Engineer: The target is heat shock protein 15 from Pseudomonadota: MNGEARQRVDVWLVRARFAKTRAAAARLITEGGVRLEHNGQPRRIEKPAVELAPGDILVLPLRGALRAIRIEALPARRGPAAEARQLYSELDAERLA

The starting binder is a nanobody: EVQLVESGGGVVQPGGSLRLSCAASGFAISKQLIYWYRQAAGIERELIARISNAGTAKYVDSVKGRFTISRDNSENTMYLQMNSLRAEDTGLYYCAKERYTVDWERKTIWGQGTLVTVSS

Modelled complex:
Amino acid sequence: MNGEARQRVDVWLVRARFAKTRAAAARLITEGGVRLEHNGQPRRIEKPAVELAPGDILVLPLRGALRAIRIEALPARRGPAAEARQLYSELDAERLA
Amino acid sequence: EVQLVESGGGVVQPGGSLRLSCAASGFAISKQLIYWYRQAAGIERELIARISNAGTAKYVDSVKGRFTISRDNSENTMYLQMNSLRAEDTGLYYCAKERYTVDWERKTIWGQGTLVTVSS
């Protein structure tokens, strides 16, 4: 895709099965330490309306650990788990001590 | 300790083939996005291919159709099959991965590299 498609982070988190609801996704974003790296520039995000593009890296503090993922696709729906796993690639992250 | 070790480099003629290996230790290669880079003399390292934890491979245009990335999870090893080699493919080939620290910094972990020379 030559143009840059975008999708709100709260929507993406639900569709990629990181959260069950938009409200849960929004709380994750507003309450704690989510980072977005866009064009190599990392920043903390606190607003659920912030948009993702393919190639972005999202770093999430989940269940006492960091999960770092690269966005591969912006889906139109919340599909089954196997479909969701194709939406991102896992990167390594340190475990909390 | 997280480590990546490349092997399989050598001297080949134009049009020849070579298979590089990237052996991983300290993590399961199937769980993370892993990259191949190369570096020609006097040039910055260039991303050439990557394979995701889901097994999806992507390539830059200059190697598409000639290079194939794969992995063997039982050997914890990623491979790069290089066919139809050209002089411009000469360089030091690295596998790499990214790691985020508890301080939210992104670090790249590199292997030592394996040299590929394409010459008559």

Where do they meet?

Analyst: Along the target's stretch from Ser89 to Leu96, which includes the acidic Glu90, Asp92 and Glu94, and on neighboring strands bearing the hydrophobic Ile57, Val59 and Ala68. Binder Leu33 in CDR1 and Tyr100 in CDR3 pair their backbones with that stretch. Numbering runs sequentially along each chain, without an antibody scheme. Every structure and binding outcome here is computed from a model, not measured.

Engineer: Each round alters the best design so far, the parent sequence. What does S52R+K58R do in CDR2?

Analyst: It ranks worse. Binder Ser52 only grazes target Ser89, while Lys58 forms a salt bridge with target Glu72. Arginine could preserve that charge pairing, so bulk may be the problem, but the variant has no reliable modeled pose to show it.

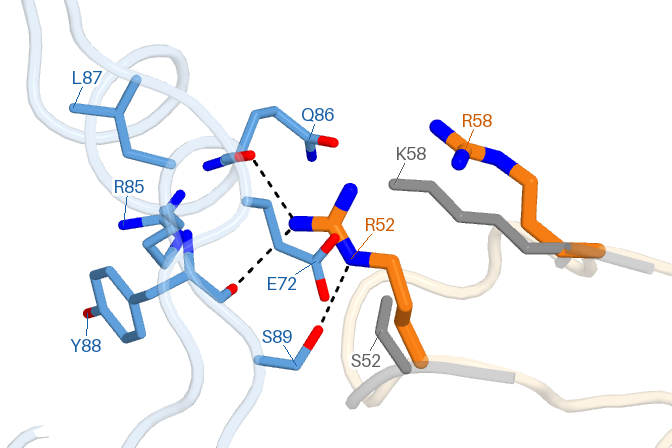
S52R+K58R, with old side chains gray, new ones orange and target residues, including Glu72 and Ser89, blue. In every panel, a dashed line is a polar contact in that particular model; only those that persist from model to model count as bonds in the text.

Engineer: How about N53R+T101N?

Analyst: That is expected to be a far weaker binder. Binder Asn53 hydrogen-bonds to the backbone of target Glu90, and Thr101 rests against target Glu94. The new residues cannot be placed with confidence, so either swap could be responsible.

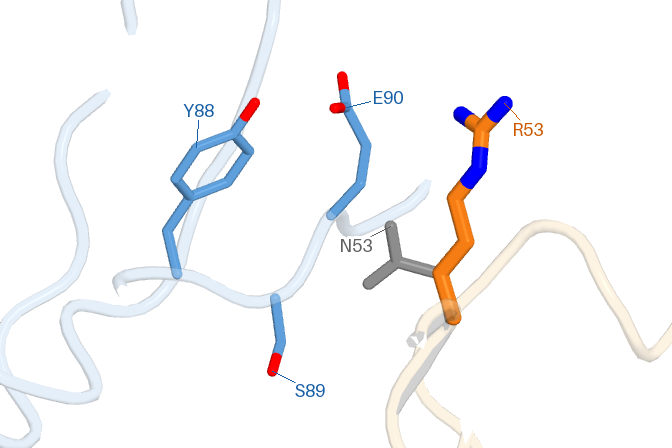
N53R beside target Tyr88, Ser89 and Glu90.

Engineer: And L33R+W104E?

Analyst: The pair is strongly disfavored by the calculation. Binder Leu33 lies against target Ser89 and Leu91, and Trp104 in CDR3 covers target Gly33, Arg35, Val59, Pro61 and Leu66. No dependable pose emerges; these particular charged replacements may be costly to bury.

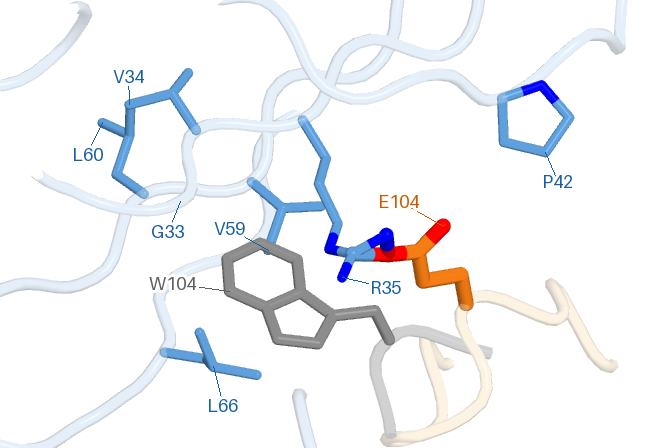
W104E near target Gly33, Arg35, Val59 and Leu66.

Engineer: What happens with V102K+W104L in CDR3?

Analyst: It ranks about the same, so the parent sequence stays. Binder Lys102 keeps the backbone hydrogen bond to target Glu94 and leans on that residue instead of Leu96. Binder Leu104 retains only target Arg35 and Leu66, suggesting that tryptophan's broad coverage is dispensable.

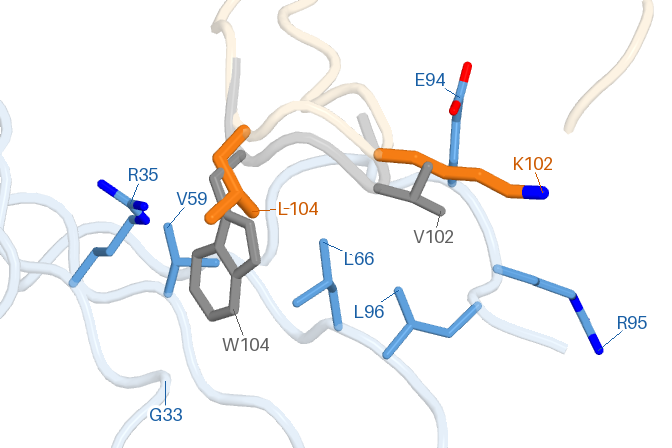
V102K+W104L with target Arg35, Leu66, Glu94 and Leu96.

Engineer: What about A54S+Y100N?

Analyst: That design is far less likely to bind, by the model. Binder Ala54 in CDR2 hardly reaches target Arg85, but Tyr100 sits against target Ile57, Val59, Ala68 and Ala93 and hydrogen-bonds to Glu37. Putting a small polar residue on that hydrophobic patch is the likelier cause, though no trustworthy pose confirms it.

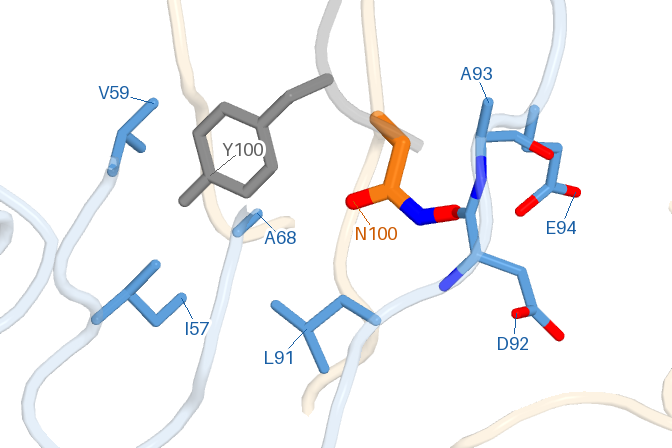
Y100N among target Ile57, Val59, Ala68 and Ala93.

Engineer: How does L33V fare alone?

Analyst: It ranks worse. Valine keeps the backbone pairing with target Glu90 and the contact with Leu91, but no longer reaches Ser89. Binder Gln32 also loses its hydrogen bond to target Asp92. Leucine's extra length appears useful.

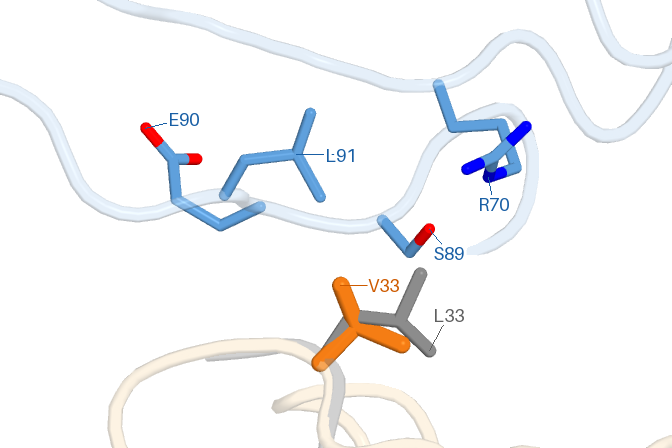
L33V beside target Ser89, Glu90 and Leu91.

Engineer: What comes of D103S+W104R?

Analyst: It is favored by the calculation and becomes the parent sequence. Binder Arg104 hydrogen-bonds to the backbone of target Gly33 and lies along Arg35 and Val59, as suits a long chain with a polar tip. Binder Ser103, like the aspartate, only brushes target Arg35. The gain comes despite lost polar links from binder Tyr35 and Glu98 to target Arg70, and from binder Gln32 to target Asp92. Neither swap can take sole credit.

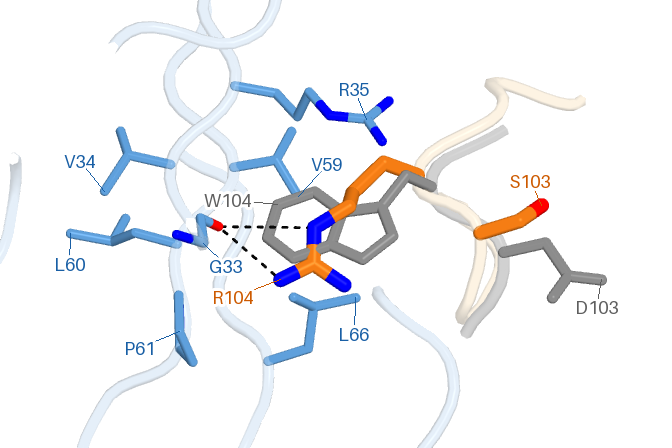
D103S+W104R near target Gly33, Arg35 and Val59.

Engineer: From there, what does N53S+S103D do?

Analyst: It is predicted to destabilize the complex relative to the new parent sequence. The shorter binder Ser53 loses the hydrogen bond to the backbone of target Glu90, a plausible cause. The restored binder Asp103 still makes little contact with target Arg35, but it may contribute too.

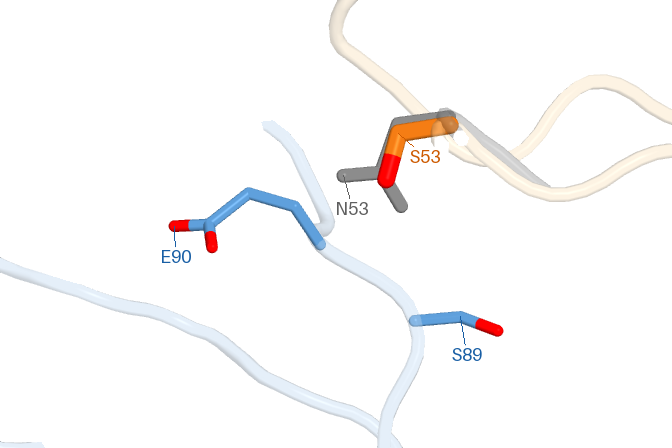
N53S next to target Ser89 and Glu90.

Engineer: And the round with S52R+R106Y?

Analyst: It ranks far worse, with no reliable pose. Binder Arg106 in CDR3 forms a salt bridge with target Glu37, which neutral tyrosine cannot replace. Arginine at binder position 52 also appears in an earlier losing pair, so both swaps are suspect.

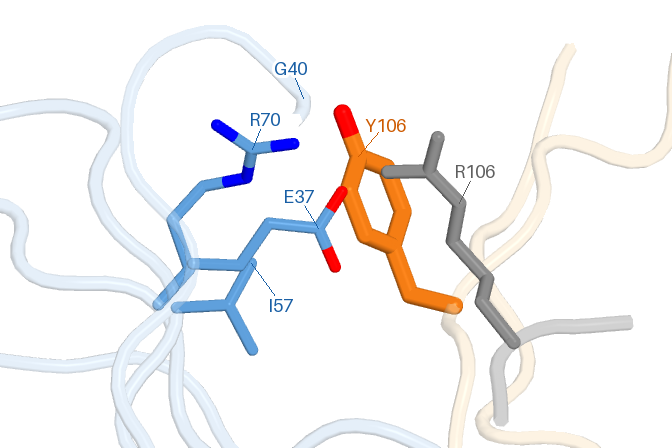
R106Y with target Glu37, Gly40, Ile57 and Arg70.

Engineer: What does L33K give?

Analyst: It is expected to be a much weaker binder. The model cannot settle on a pose, but this swap stands alone. It presumably hurts by putting a charge where leucine makes hydrophobic contact with target Leu91.

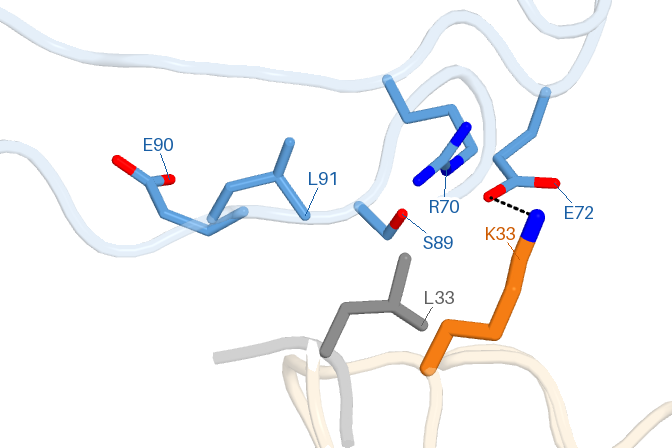
L33K near target Arg70, Ser89 and Leu91.

Engineer: How about Y100L+R106K?

Analyst: That is disfavored by the calculation. Binder Lys106 preserves the salt bridge to target Glu37 and touches Ile57. Binder Leu100 keeps its backbone pairing but gives up target Ile57, Ala68 and the hydrogen bond to Glu37. Binder Val102 and Arg104 also lose hydrophobic contacts, so a looser CDR3 may explain the result.

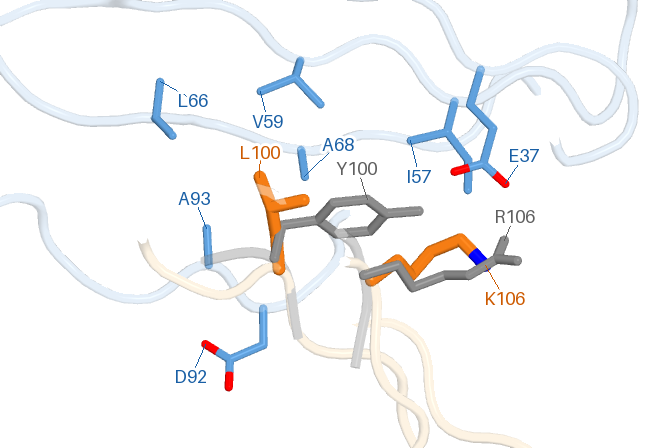
Y100L+R106K with target Glu37, Ile57, Val59 and Ala68.

Engineer: What is the effect of T101I?

Analyst: It is predicted to destabilize the complex greatly. The side chain moves from target Glu94 to Leu96, and its neighbors adjust: binder Tyr100 loses its hydrogen bond to target Glu37, while binder Arg99 gains a salt bridge to target Glu94. These mixed changes do not explain so large a drop.

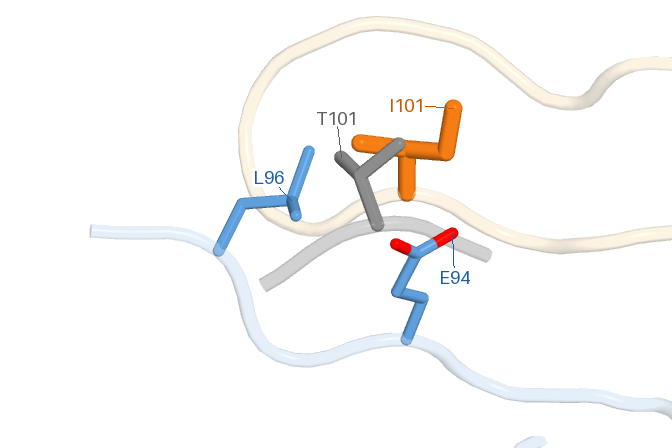
T101I beside target Glu94 and Leu96.

Engineer: And S52K+V102Y?

Analyst: By the model, it is much less likely to bind. Binder Val102 normally nestles against target Leu96, and Ser52 sits near target Ser89. Both replacements are larger and may crowd the interface, but without a credible pose that remains a guess.

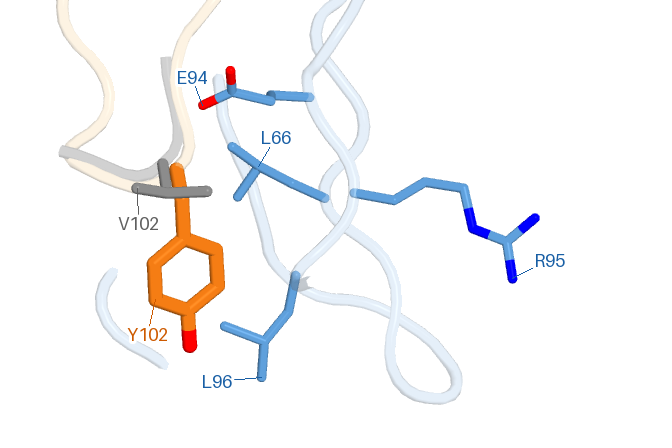
V102Y near target Leu66, Glu94 and Leu96.

Engineer: What about K97R+S103T in CDR3?

Analyst: It ranks far worse. Binder Arg97 keeps lysine's salt bridge to target Asp92, Thr103 makes no steady contact, and binder Gln32 slips off target Asp92. Such modest differences leave the size of the loss unexplained.

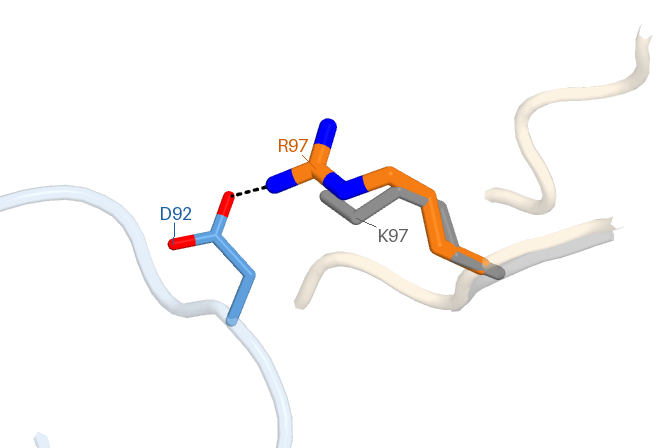
K97R beside target Asp92.

Engineer: How does R99Y+Y100I compare?

Analyst: Predicted binding is essentially unchanged, and the swaps are not kept. Binder Tyr99 loses the salt bridge to target Asp92. Binder Ile100 holds target Val59, Ala68 and Ala93 but lets go of Ile57 and Glu37. Renewed links from binder Tyr35 and Glu98 to target Arg70 may compensate.

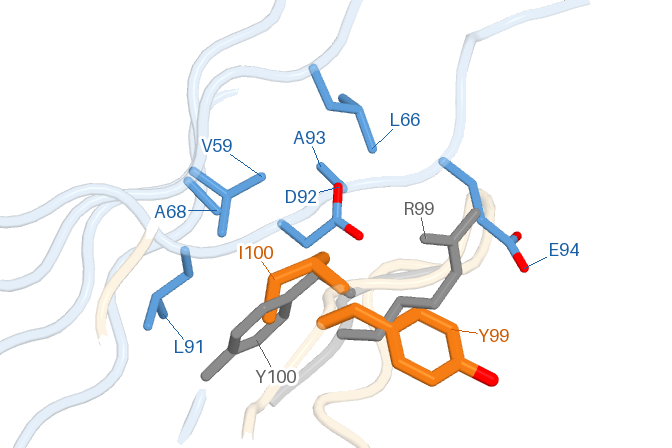
R99Y+Y100I with target Val59, Ala68, Asp92 and Glu94.

Engineer: What does Q32Y do in CDR1?

Analyst: It is expected to be a stronger binder and is carried forward. Glutamine touches target Leu91 and Asp92; tyrosine keeps both, extends to Glu90 and hydrogen-bonds to Asp92. A broad ring with a hydroxyl seems to suit this mix of hydrophobic and acidic surface.

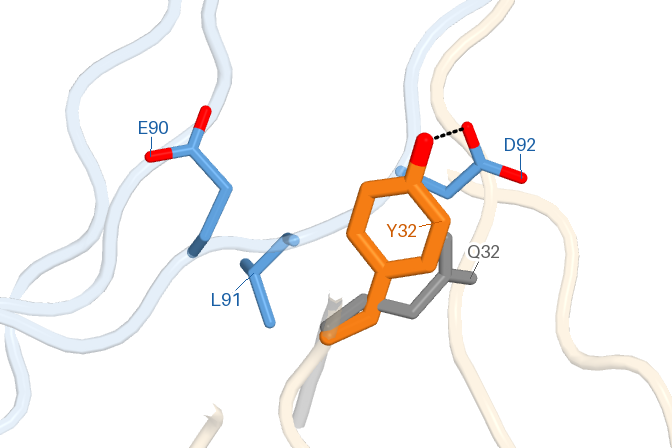
Q32Y alongside target Glu90, Leu91 and Asp92.

Engineer: And N53D+Y100F?

Analyst: It ranks better and becomes the parent sequence. Binder Asp53 keeps the hydrogen bond to the backbone of target Glu90 and adds a salt bridge to Arg85, which may outweigh sitting near Glu90's negative charge. Binder Phe100 gives up the hydrogen bond to target Glu37 but retains the hydrophobic patch and adds Leu91. Either swap, or both, could supply the gain.

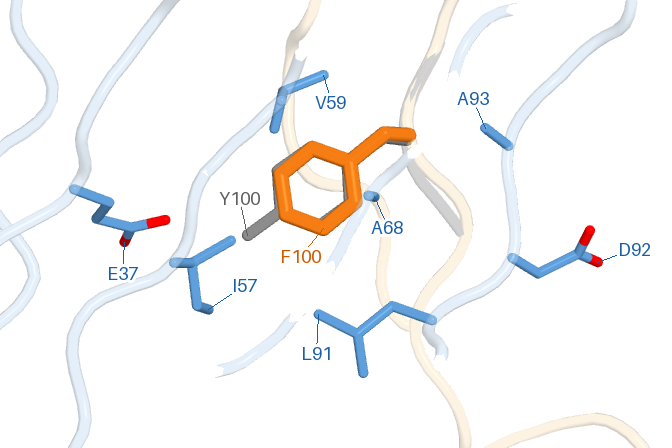
Y100F among target Glu37, Ile57, Val59, Ala68 and Leu91.

Engineer: What happens with Y32Q+E98D?

Analyst: It ranks about level, so the parent sequence stands. Binder Gln32 loses tyrosine's contact with target Glu90 and its hydrogen bond to Asp92, while either acid at binder position 98 scarcely meets the target. Since Q32Y helps alone, E98D may offset the reversal, though the contacts do not show how.

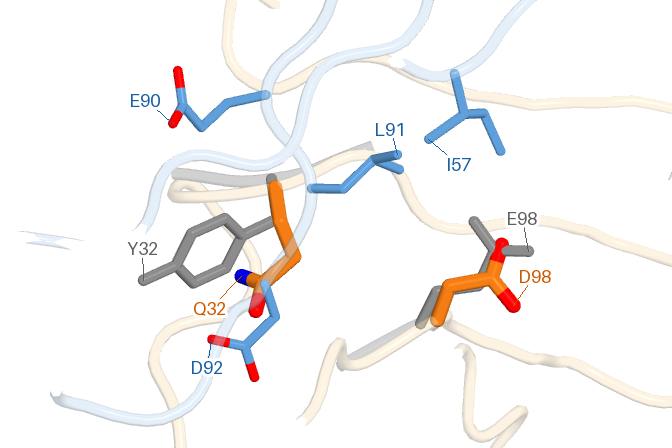
Y32Q+E98D with target Ile57, Glu90, Leu91 and Asp92.

Engineer: Which design comes out best overall?

Analyst: The one carrying Q32Y+N53D+Y100F+D103S+W104R, which ranks far better than the start and has a confidently predicted interface: EVQLVESGGGVVQPGGSLRLSCAASGFAISKYLIYWYRQAAGIERELIARISDAGTAKYVDSVKGRFTISRDNSENTMYLQMNSLRAEDTGLYYCAKERFTVSRERKTIWGQGTLVTVSS

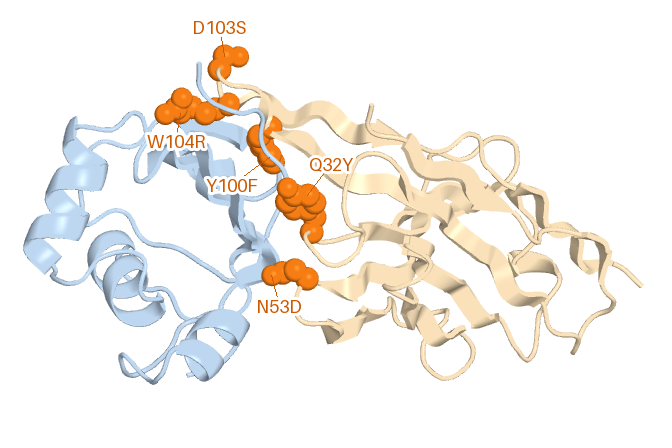
The whole final complex, with the target pale blue, the binder pale orange and side chains that differ from the start as orange spheres.

Engineer: So what does this target want from a binder?

Analyst: The predictions favor backbone pairing with target Glu90, Asp92 and Glu94, supported by hydrophobic side chains at binder positions 33 and 100. Leucine does best among those tried at 33. An aromatic ring at 100 covers the patch around target Val59, although isoleucine is tolerated alongside R99Y.

Around that core, the favored binder has Tyr32, Lys97 and Arg99 meeting target Asp92, Arg50 pairing with target Glu72, Arg106 with target Glu37, and Asp53 with target Arg85. It keeps Thr101 against target Glu94 and Val102 against target Leu96, and combines Ser103 with an Arg104 that reaches the backbone of target Gly33.

The predictions argue against a positive charge or valine at binder position 33, and against isoleucine at 101. With less certainty, because the swaps come in pairs, they also disfavor long basic residues at 52, arginine or serine at 53, a small polar residue at 100, glutamate at 104 and loss of the charge at 106. Even a conservative pair such as K97R+S103T can rank far worse while its salt bridge survives.